# Shaping a nanobody against the transposase YdaD

The target, transposase YdaD from Actinomycetes (possibly a single domain): MDLSFFQSQTAQKLRAEGRAEGREEGREEGRAQARREDVLLLLDHRGVEVSEEERERVAGCRDLGTLDVWFARAVTAASAAEVLAGEVG

The starting nanobody: QVQLVESGGGLVQAGGSLRLSCAASRSDVLTLYMGWYRQAPGKQRELVADIYLFGHTDYADSVKGRFTIARDNAKNTAYLQMNSLKPEDTAVYYCNALIVSGGSAKLWGQGTQVTVSS

A model of the two together, with the target as the first chain:
Amino acid sequence: MDLSFFQSQTAQKLRAEGRAEGREEGREEGRAQARREDVLLLLDHRGVEVSEEERERVAGCRDLGTLDVWFARAVTAASAAEVLAGEVG
Amino acid sequence: QVQLVESGGGLVQAGGSLRLSCAASRSDVLTLYMGWYRQAPGKQRELVADIYLFGHTDYADSVKGRFTIARDNAKNTAYLQMNSLKPEDTAVYYCNALIVSGGSAKLWGQGTQVTVSS
Repeated sequence: MDLSFFQSQTAQKLRAEGRAEGREEGREEGRAQARREDVLLLLDHRGVEVSEEERERVAGCRDLGTLDVWFARAVTAASAAEVLAGEVG
Repeated sequence: QVQLVESGGGLVQAGGSLRLSCAASRSDVLTLYMGWYRQAPGKQRELVADIYLFGHTDYADSVKGRFTIARDNAKNTAYLQMNSLKPEDTAVYYCNALIVSGGSAKLWGQGTQVTVSS
């Protein structure tokens, strides 16, 4: 796995550009929102297509454990379906 | 094997500052998020601050405006700047991270004591 992009100034710039929403949702929901946003940003950066249904599934997930699994999968998955495959809790 | 290495704790008077560091022990891993929890005697461990791969941050209400979290992705390191410390900030602070290096793992540091005297 080539980590150089994610450790680079380009990844830091994406952080600066992508931050606006979610701040007033309360603490637990804010953490879930951060994970949802990062999963989708990662897939978008990698050029992985995300259908509207898949995007809605990510947007509706409130379980931090599930979001962590999807986030980790989004690093290397070939498709959004692969990211969202199965239930993780 | 990856470990989280914490530093920066100690004893400080109320109103003072401390800076905590948490570094992944290997450079060939990706840290998806890093943050701190804290646990005071007789209390449950609570989130203090998180920072995510793409820069989103989250803070406990009790520390907003006083604590700032930042990360250095090249070093797989997060920093927690703690200003305007109060005796109620006294706790063991634990670094937490989600790491990817082939598989994924949630890791905890060993904890660092922060003591704020009045």

The site is largely helical. Target F71, A72 and V75 form one nonpolar patch, and L41 and L42 another, beside charged R31, R35, E37, D38 and D68. The binder meets this surface mainly through its three CDR loops. Numbering runs sequentially along each chain, without an antibody scheme.

Every structure and binding effect here is computed and, however plausible, has not been measured. Each candidate is made from and compared with the working design, the best so far.

## 1. L30I + L53D

L30I + L53D is a far poorer predicted binder. In the starting design, CDR1 L30 rests against target L3, F6 and V75, while CDR2 L53 touches target F6 and hydrogen-bonds through its backbone to D38. The candidate has no reliable placement. Aspartate near target D38 may be repelled, though the isoleucine could also contribute.

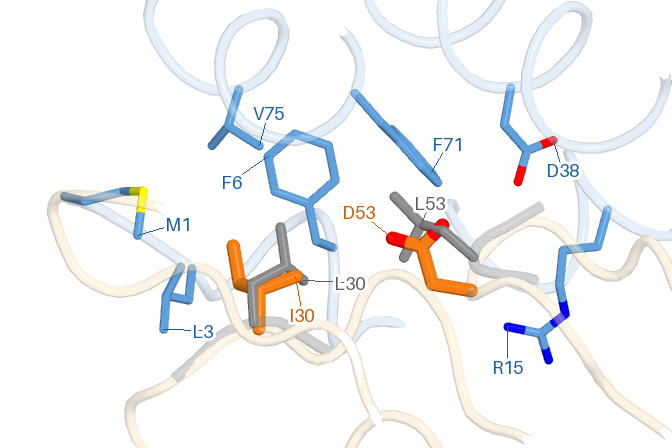
L30I + L53D laid onto the earlier pose near target F6, D38 and V75, with old side chains gray, new ones orange and target residues blue. These views use one predicted model apiece and draw its polar contacts as dashes; the text follows the consensus of the predictions, so the two can differ.

## 2. T31I + H56R + S101A

With T31I + H56R + S101A, the modelled interaction gets stronger. In CDR2, H56 hydrogen-bonds to target R19; R56 instead forms a salt bridge with target E37, keeps the contact with A34 and touches R15. This charge pairing plausibly outweighs a lost hydrogen bond from binder N73 to the target F6 backbone, since binder positions 31 and 101 make no lasting contact. The candidate becomes the working design.

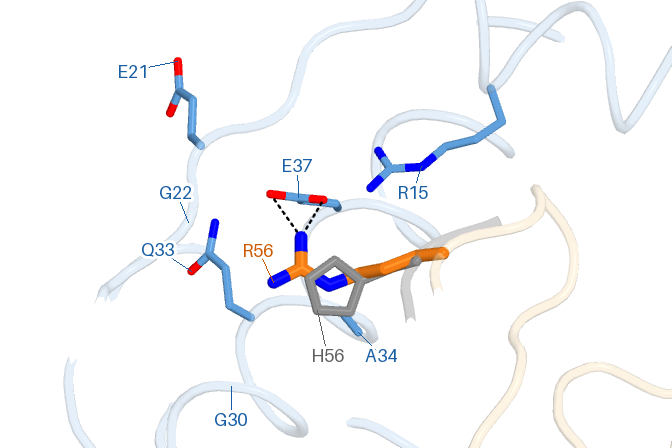
H56R with target R15, A34 and E37.

## 3. S27H + D28E + Y52F + L53F

The calculation strongly disfavors S27H + D28E + Y52F + L53F. Binder positions 27 and 28 stay clear of the target. In CDR2, F52 cannot make tyrosine's hydrogen bond to target R35, and F53 keeps target F71 but loses F6 and the backbone bond to D38. The binder shifts, and new salt bridges elsewhere evidently do not compensate.

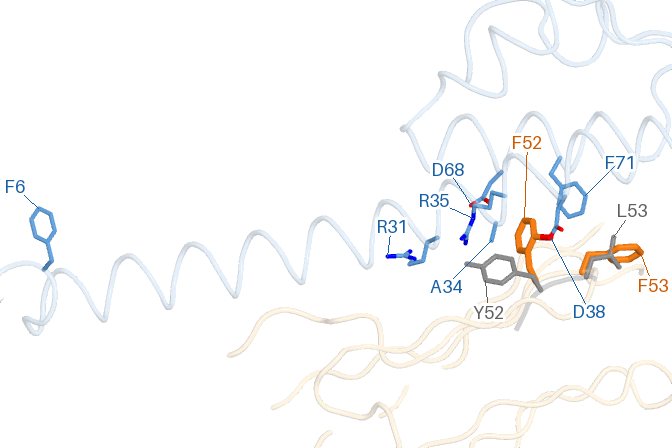
Y52F + L53F with target F6, R35, D38 and F71.

## 4. L32Y + F54V

L32Y + F54V makes the modelled interaction much weaker, leaving the pose uncertain. CDR1 L32 normally covers target F71, A72 and V75, and CDR2 F54 reaches target L41 and L42. Tyrosine may crowd the first patch, while valine may fall short of the second.

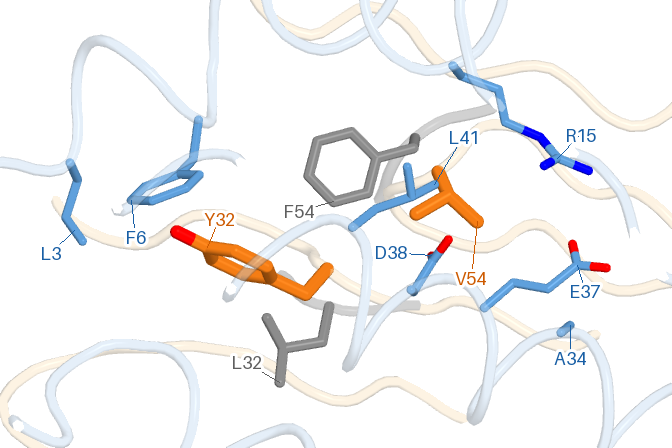
L32Y + F54V laid onto the earlier pose near target F6, D38 and L41.

## 5. V29F + R56H + A101S

V29F + R56H + A101S is a poorer predicted binder. F29 only grazes target L3, and position 101 stays out of contact. The restored H56 lies against target R15, R19 and A34 without bridging to E37, which supports a role for arginine's charge. Binder L53 also loses its backbone bond to target D38.

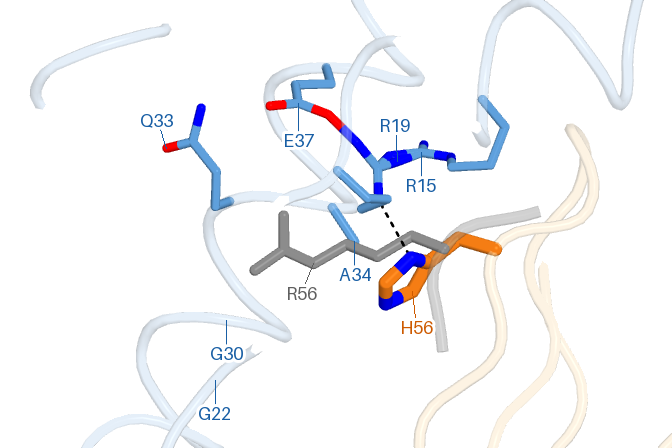
R56H with target R15, R19, A34 and E37.

## 6. D28G + L30V + K106L

For D28G + L30V + K106L, predicted binding falls sharply and no dependable pose emerges. Leucine cannot replace the salt bridge from CDR3 K106 to target D68, and valine shortens the side chain that touches target L3 and V75. Binder D28 has no lasting contact, although glycine might loosen its loop.

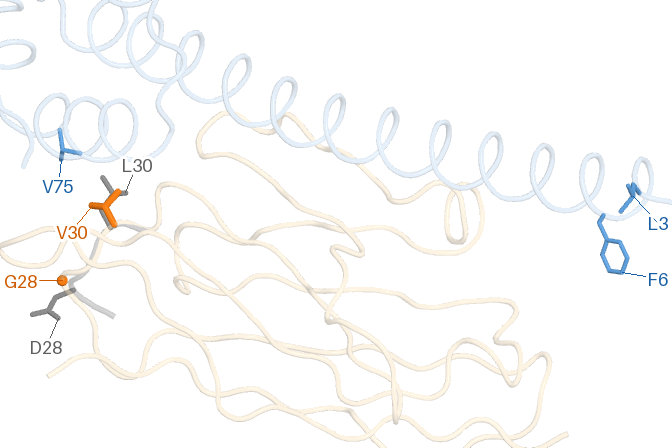
D28G + L30V near target L3, F6 and V75.

## 7. L53I + L98F

L53I + L98F is favored by the calculation. I53 keeps leucine's contacts with target F6 and F71, though not the backbone bond to D38. In CDR3, F98 extends the contact from target D68 to A72, and binder Y33 now touches target F71. Fuller coverage of the nonpolar patch may explain the gain. Both substitutions join the working design.

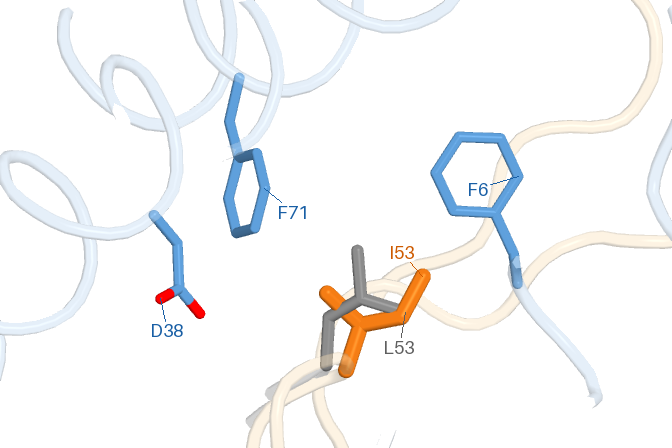
L53I with target F6, D38 and F71.

## 8. L30F + L32T

L30F + L32T yields a much poorer predicted binder that cannot be placed with confidence. Both original leucines touch target V75, with L32 also covering F71 and A72. Small, polar threonine probably covers this patch badly, and the rigid ring at position 30 may be awkward too.

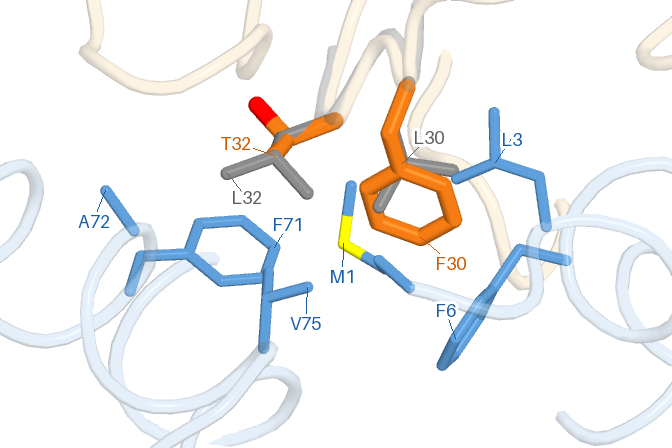
L30F + L32T laid onto the earlier pose near target F71, A72 and V75.

## 9. V29I + R56G + K106N

The modelled interaction gets far weaker with V29I + R56G + K106N. Position 29 remains peripheral. G56 gives up target A34 and the salt bridge to E37, while N106 gives up the bridge to target D68. Removing lysine from near the like-charged target R35 apparently does not offset these losses.

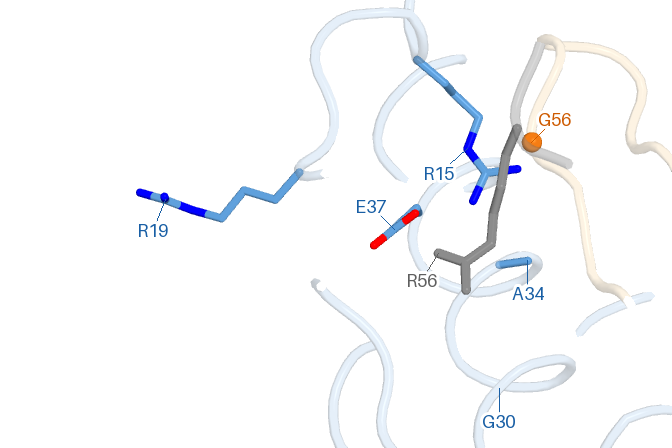
R56G with target R15, A34 and E37.

## 10. Y52F + R56N

Y52F + R56N is heavily disfavored by the calculation. F52 loses the hydrogen bond to target R35, and N56 trades the E37 salt bridge for hydrogen bonds to target R15 and D38. The pose moves, and binder Y33 loses its hydrogen bonds to target R35 and D68. The new contacts seem to accompany a poorer overall fit.

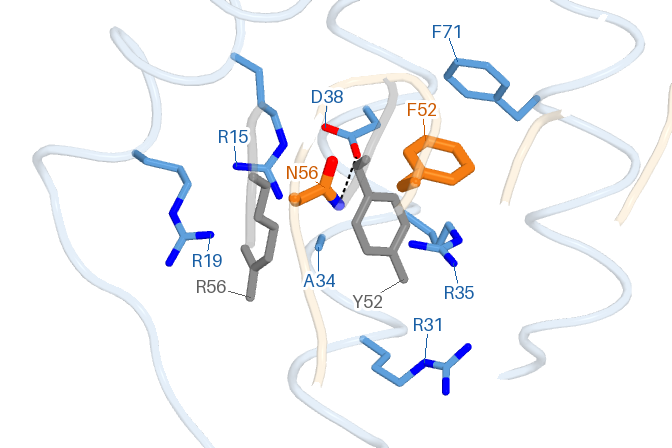
Y52F + R56N with target R15, R35, D38 and F71.

## 11. L30H + Y33F

L30H + Y33F weakens the modelled interaction. H30 keeps target V75 but releases L3 and F6. CDR1 Y33 hydrogen-bonds to target R35 and D68 and leans on F71; F33, lacking the hydroxyl, merely touches R35. The binder shifts, suggesting that the hydroxyl helps position it, although the histidine may share responsibility.

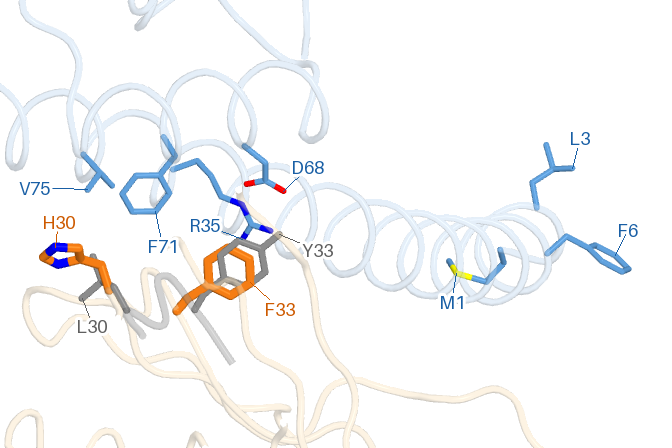
L30H + Y33F with target L3, F6, R35, D68 and V75.

## 12. Y33H + F54H + G55N + F98Y

Y33H + F54H + G55N + F98Y is a far poorer predicted binder, with an unresolved pose. Histidine may not reach target D68 as Y33 does, and is more polar than F54 against target L41 and L42. N55 also restricts a flexible backbone position, and Y98 adds a hydroxyl near target D68 and A72. These effects cannot be separated.

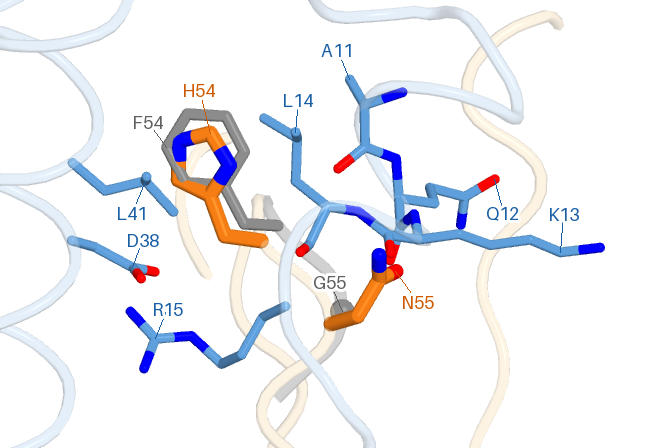
F54H + G55N laid onto the earlier pose near target L14, R15, D38 and L41.

## 13. G55L + Y59F + F98N + V100I

The calculation strongly disfavors G55L + Y59F + F98N + V100I and settles on no clear pose. Binder G55 and Y59 make little or no contact, whereas F98 and V100 both lie on target A72. Exchanging the ring for a small amide is a plausible cost, but extra bulk at 55 or 100 could also matter.

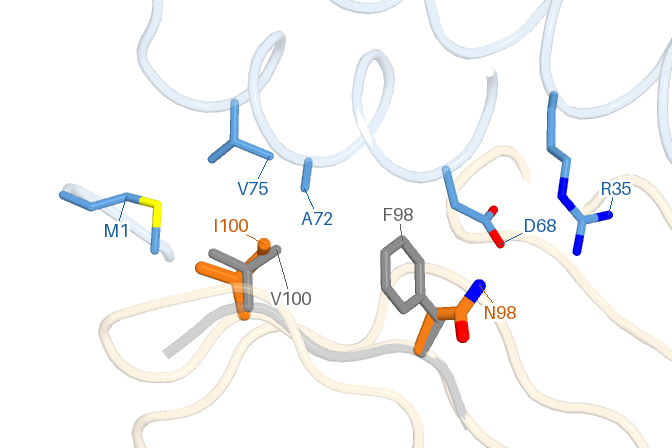
F98N + V100I laid onto the earlier pose near target D68, A72 and V75.

## 14. Y52G + G102D + S104P + K106H

Y52G + G102D + S104P + K106H is a better predicted binder. G52 only brushes target D38. Binder positions 52 and 33 both lose their hydrogen bonds to target R35, which now forms a salt bridge with binder D50. Removing the ring may make room for this pairing, so the Y52 hydroxyl is evidently dispensable in this setting.

In CDR3, P104 sits more closely on target A72 than serine, and D102 makes no lasting contact. H106 hydrogen-bonds to target D68, replacing lysine's salt bridge without its positive charge near R35. No substitution can be credited alone, and all are carried into the working design.

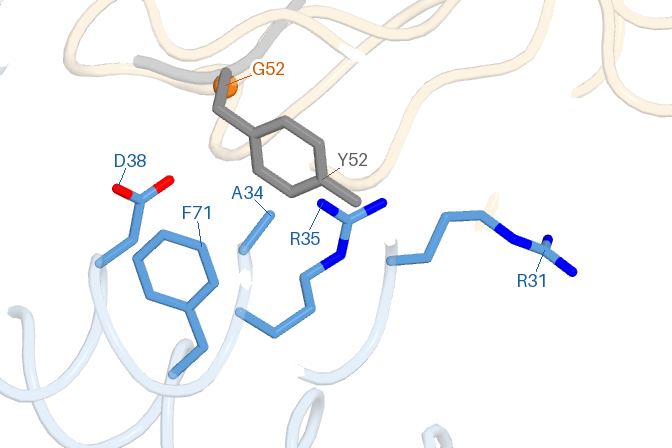
Y52G with target A34, R35 and D38.

## 15. Y33K + F54Q

With Y33K + F54Q, the modelled interaction gets much weaker and the placement becomes unreliable. Lysine could pair with target D68, but it lacks the ring that rests on F71 and brings positive charge toward R35. Glutamine is probably too polar to replace F54 against target L41 and L42.

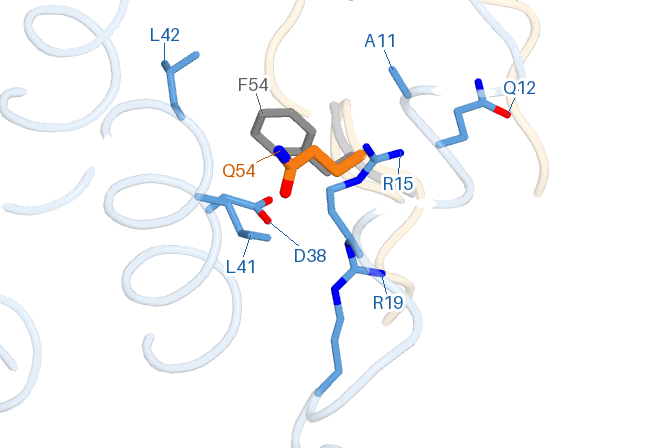
F54Q laid onto the earlier pose near target D38, L41 and L42.

## 16. L30E + D50Y + G52F + P104W

L30E + D50Y + G52F + P104W is a much poorer predicted binder, lacking a trustworthy pose. Y50 cannot keep the salt bridge to target R35, and F52 refills the space nearby. E30 brings charge toward target V75, while W104 may be too large where proline meets target A72. Any of these could contribute.

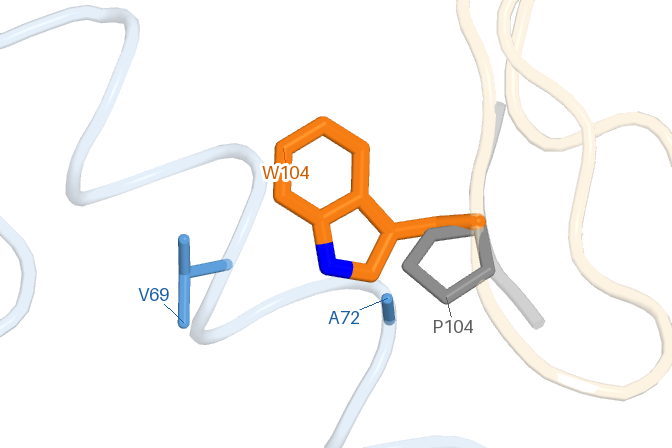
P104W laid onto the earlier pose near target V69 and A72.

## 17. L32I + I53V + R56L + F98Y

Predicted binding drops steeply with L32I + I53V + R56L + F98Y, and the pose is undetermined. L56 cannot form arginine's salt bridge to target E37. The other substitutions look conservative, but they alter the branching, length or polarity of side chains on target F71 and A72, where the fit may be tight.

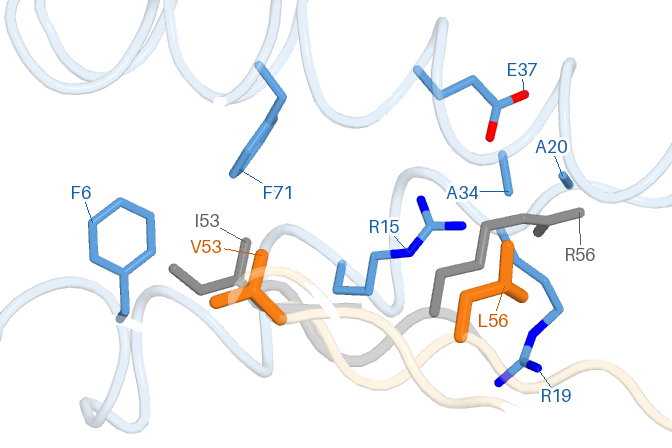
I53V + R56L laid onto the earlier pose near target A34, E37 and F71.

## 18. L32W + I53L

L32W + I53L is strongly disfavored by the calculation. W32 keeps target F71 but leaves A72 and V75 for R35, D38, L67 and D68, hydrogen-bonding to D38. L53 moves from target F71 to F6. Binder D50 loses its bridge to target R35, and F98 loses target A72. Since earlier working designs tolerate L53, tryptophan is the likelier cause: its added contacts appear to displace better ones.

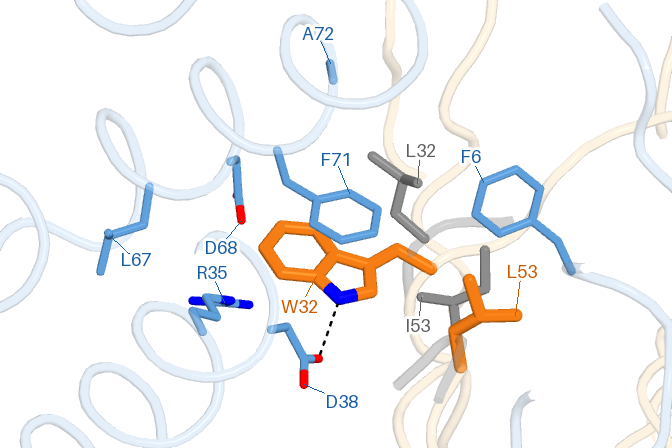
L32W + I53L with target F6, R35, D38, D68 and F71.

## 19. L30F + F54W + G55I + D58N

L30F + F54W + G55I + D58N makes the modelled interaction far weaker. F30 retains target V75, W54 keeps L41 and L42 while trading D38 for H45, I55 touches R15, and N58 stays peripheral. The binder shifts: its L32 leaves target V75, and its R56 loses target E37 and approaches the like-charged R35. The added bulk may push CDR2 out of position.

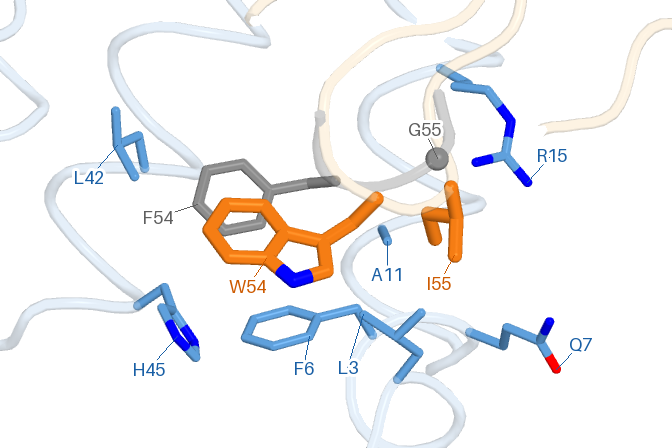
F54W + G55I near target R15, L42 and H45, with the old binder laid onto the new pose.

## The final design

Candidate 14 is the best overall, a far better predicted binder than the start, with a confidently modelled interface. It carries T31I + Y52G + L53I + H56R + L98F + S101A + G102D + S104P + K106H.

Its sequence is: QVQLVESGGGLVQAGGSLRLSCAASRSDVLILYMGWYRQAPGKQRELVADIGIFGRTDYADSVKGRFTIARDNAKNTAYLQMNSLKPEDTAVYYCNAFIVADGPAHLWGQGTQVTVSS

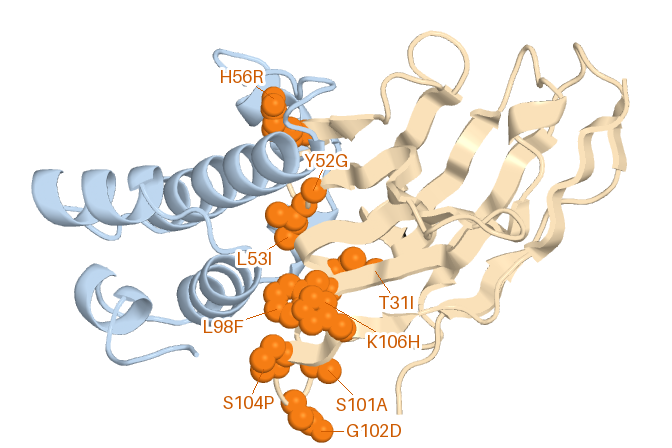
The final complex, with the target pale blue, the binder pale orange and side chains that differ from the start as orange spheres.

## What this target wants from a binder

The predictions favor closely fitted nonpolar side chains over target F71, A72 and V75, supplied by binder L30, L32, I53, F98, V100 and P104. They also favor phenylalanine at binder position 54 against target L41 and L42, and tyrosine at 33, whose ring meets target R35 and F71 while its hydroxyl bonds to D68.

Around these patches, the calculation favors complementary polar partners: binder R56 for target E37, H106 for D68, and D50 for R35, with glycine at 52 perhaps providing room. In the framework, binder Y37 hydrogen-bonds to target R31, L47 rests against it, and D61 pairs with target R27, though these binder positions remain untested.

The predictions argue against charge or polarity on the nonpolar patches, against losing the R56 salt bridge, and against added bulk that displaces neighboring contacts. Every candidate replacing binder L30, L32, Y33 or F54 is disfavored. Because substitutions always come in groups, these preferences are inferences from recurring patterns.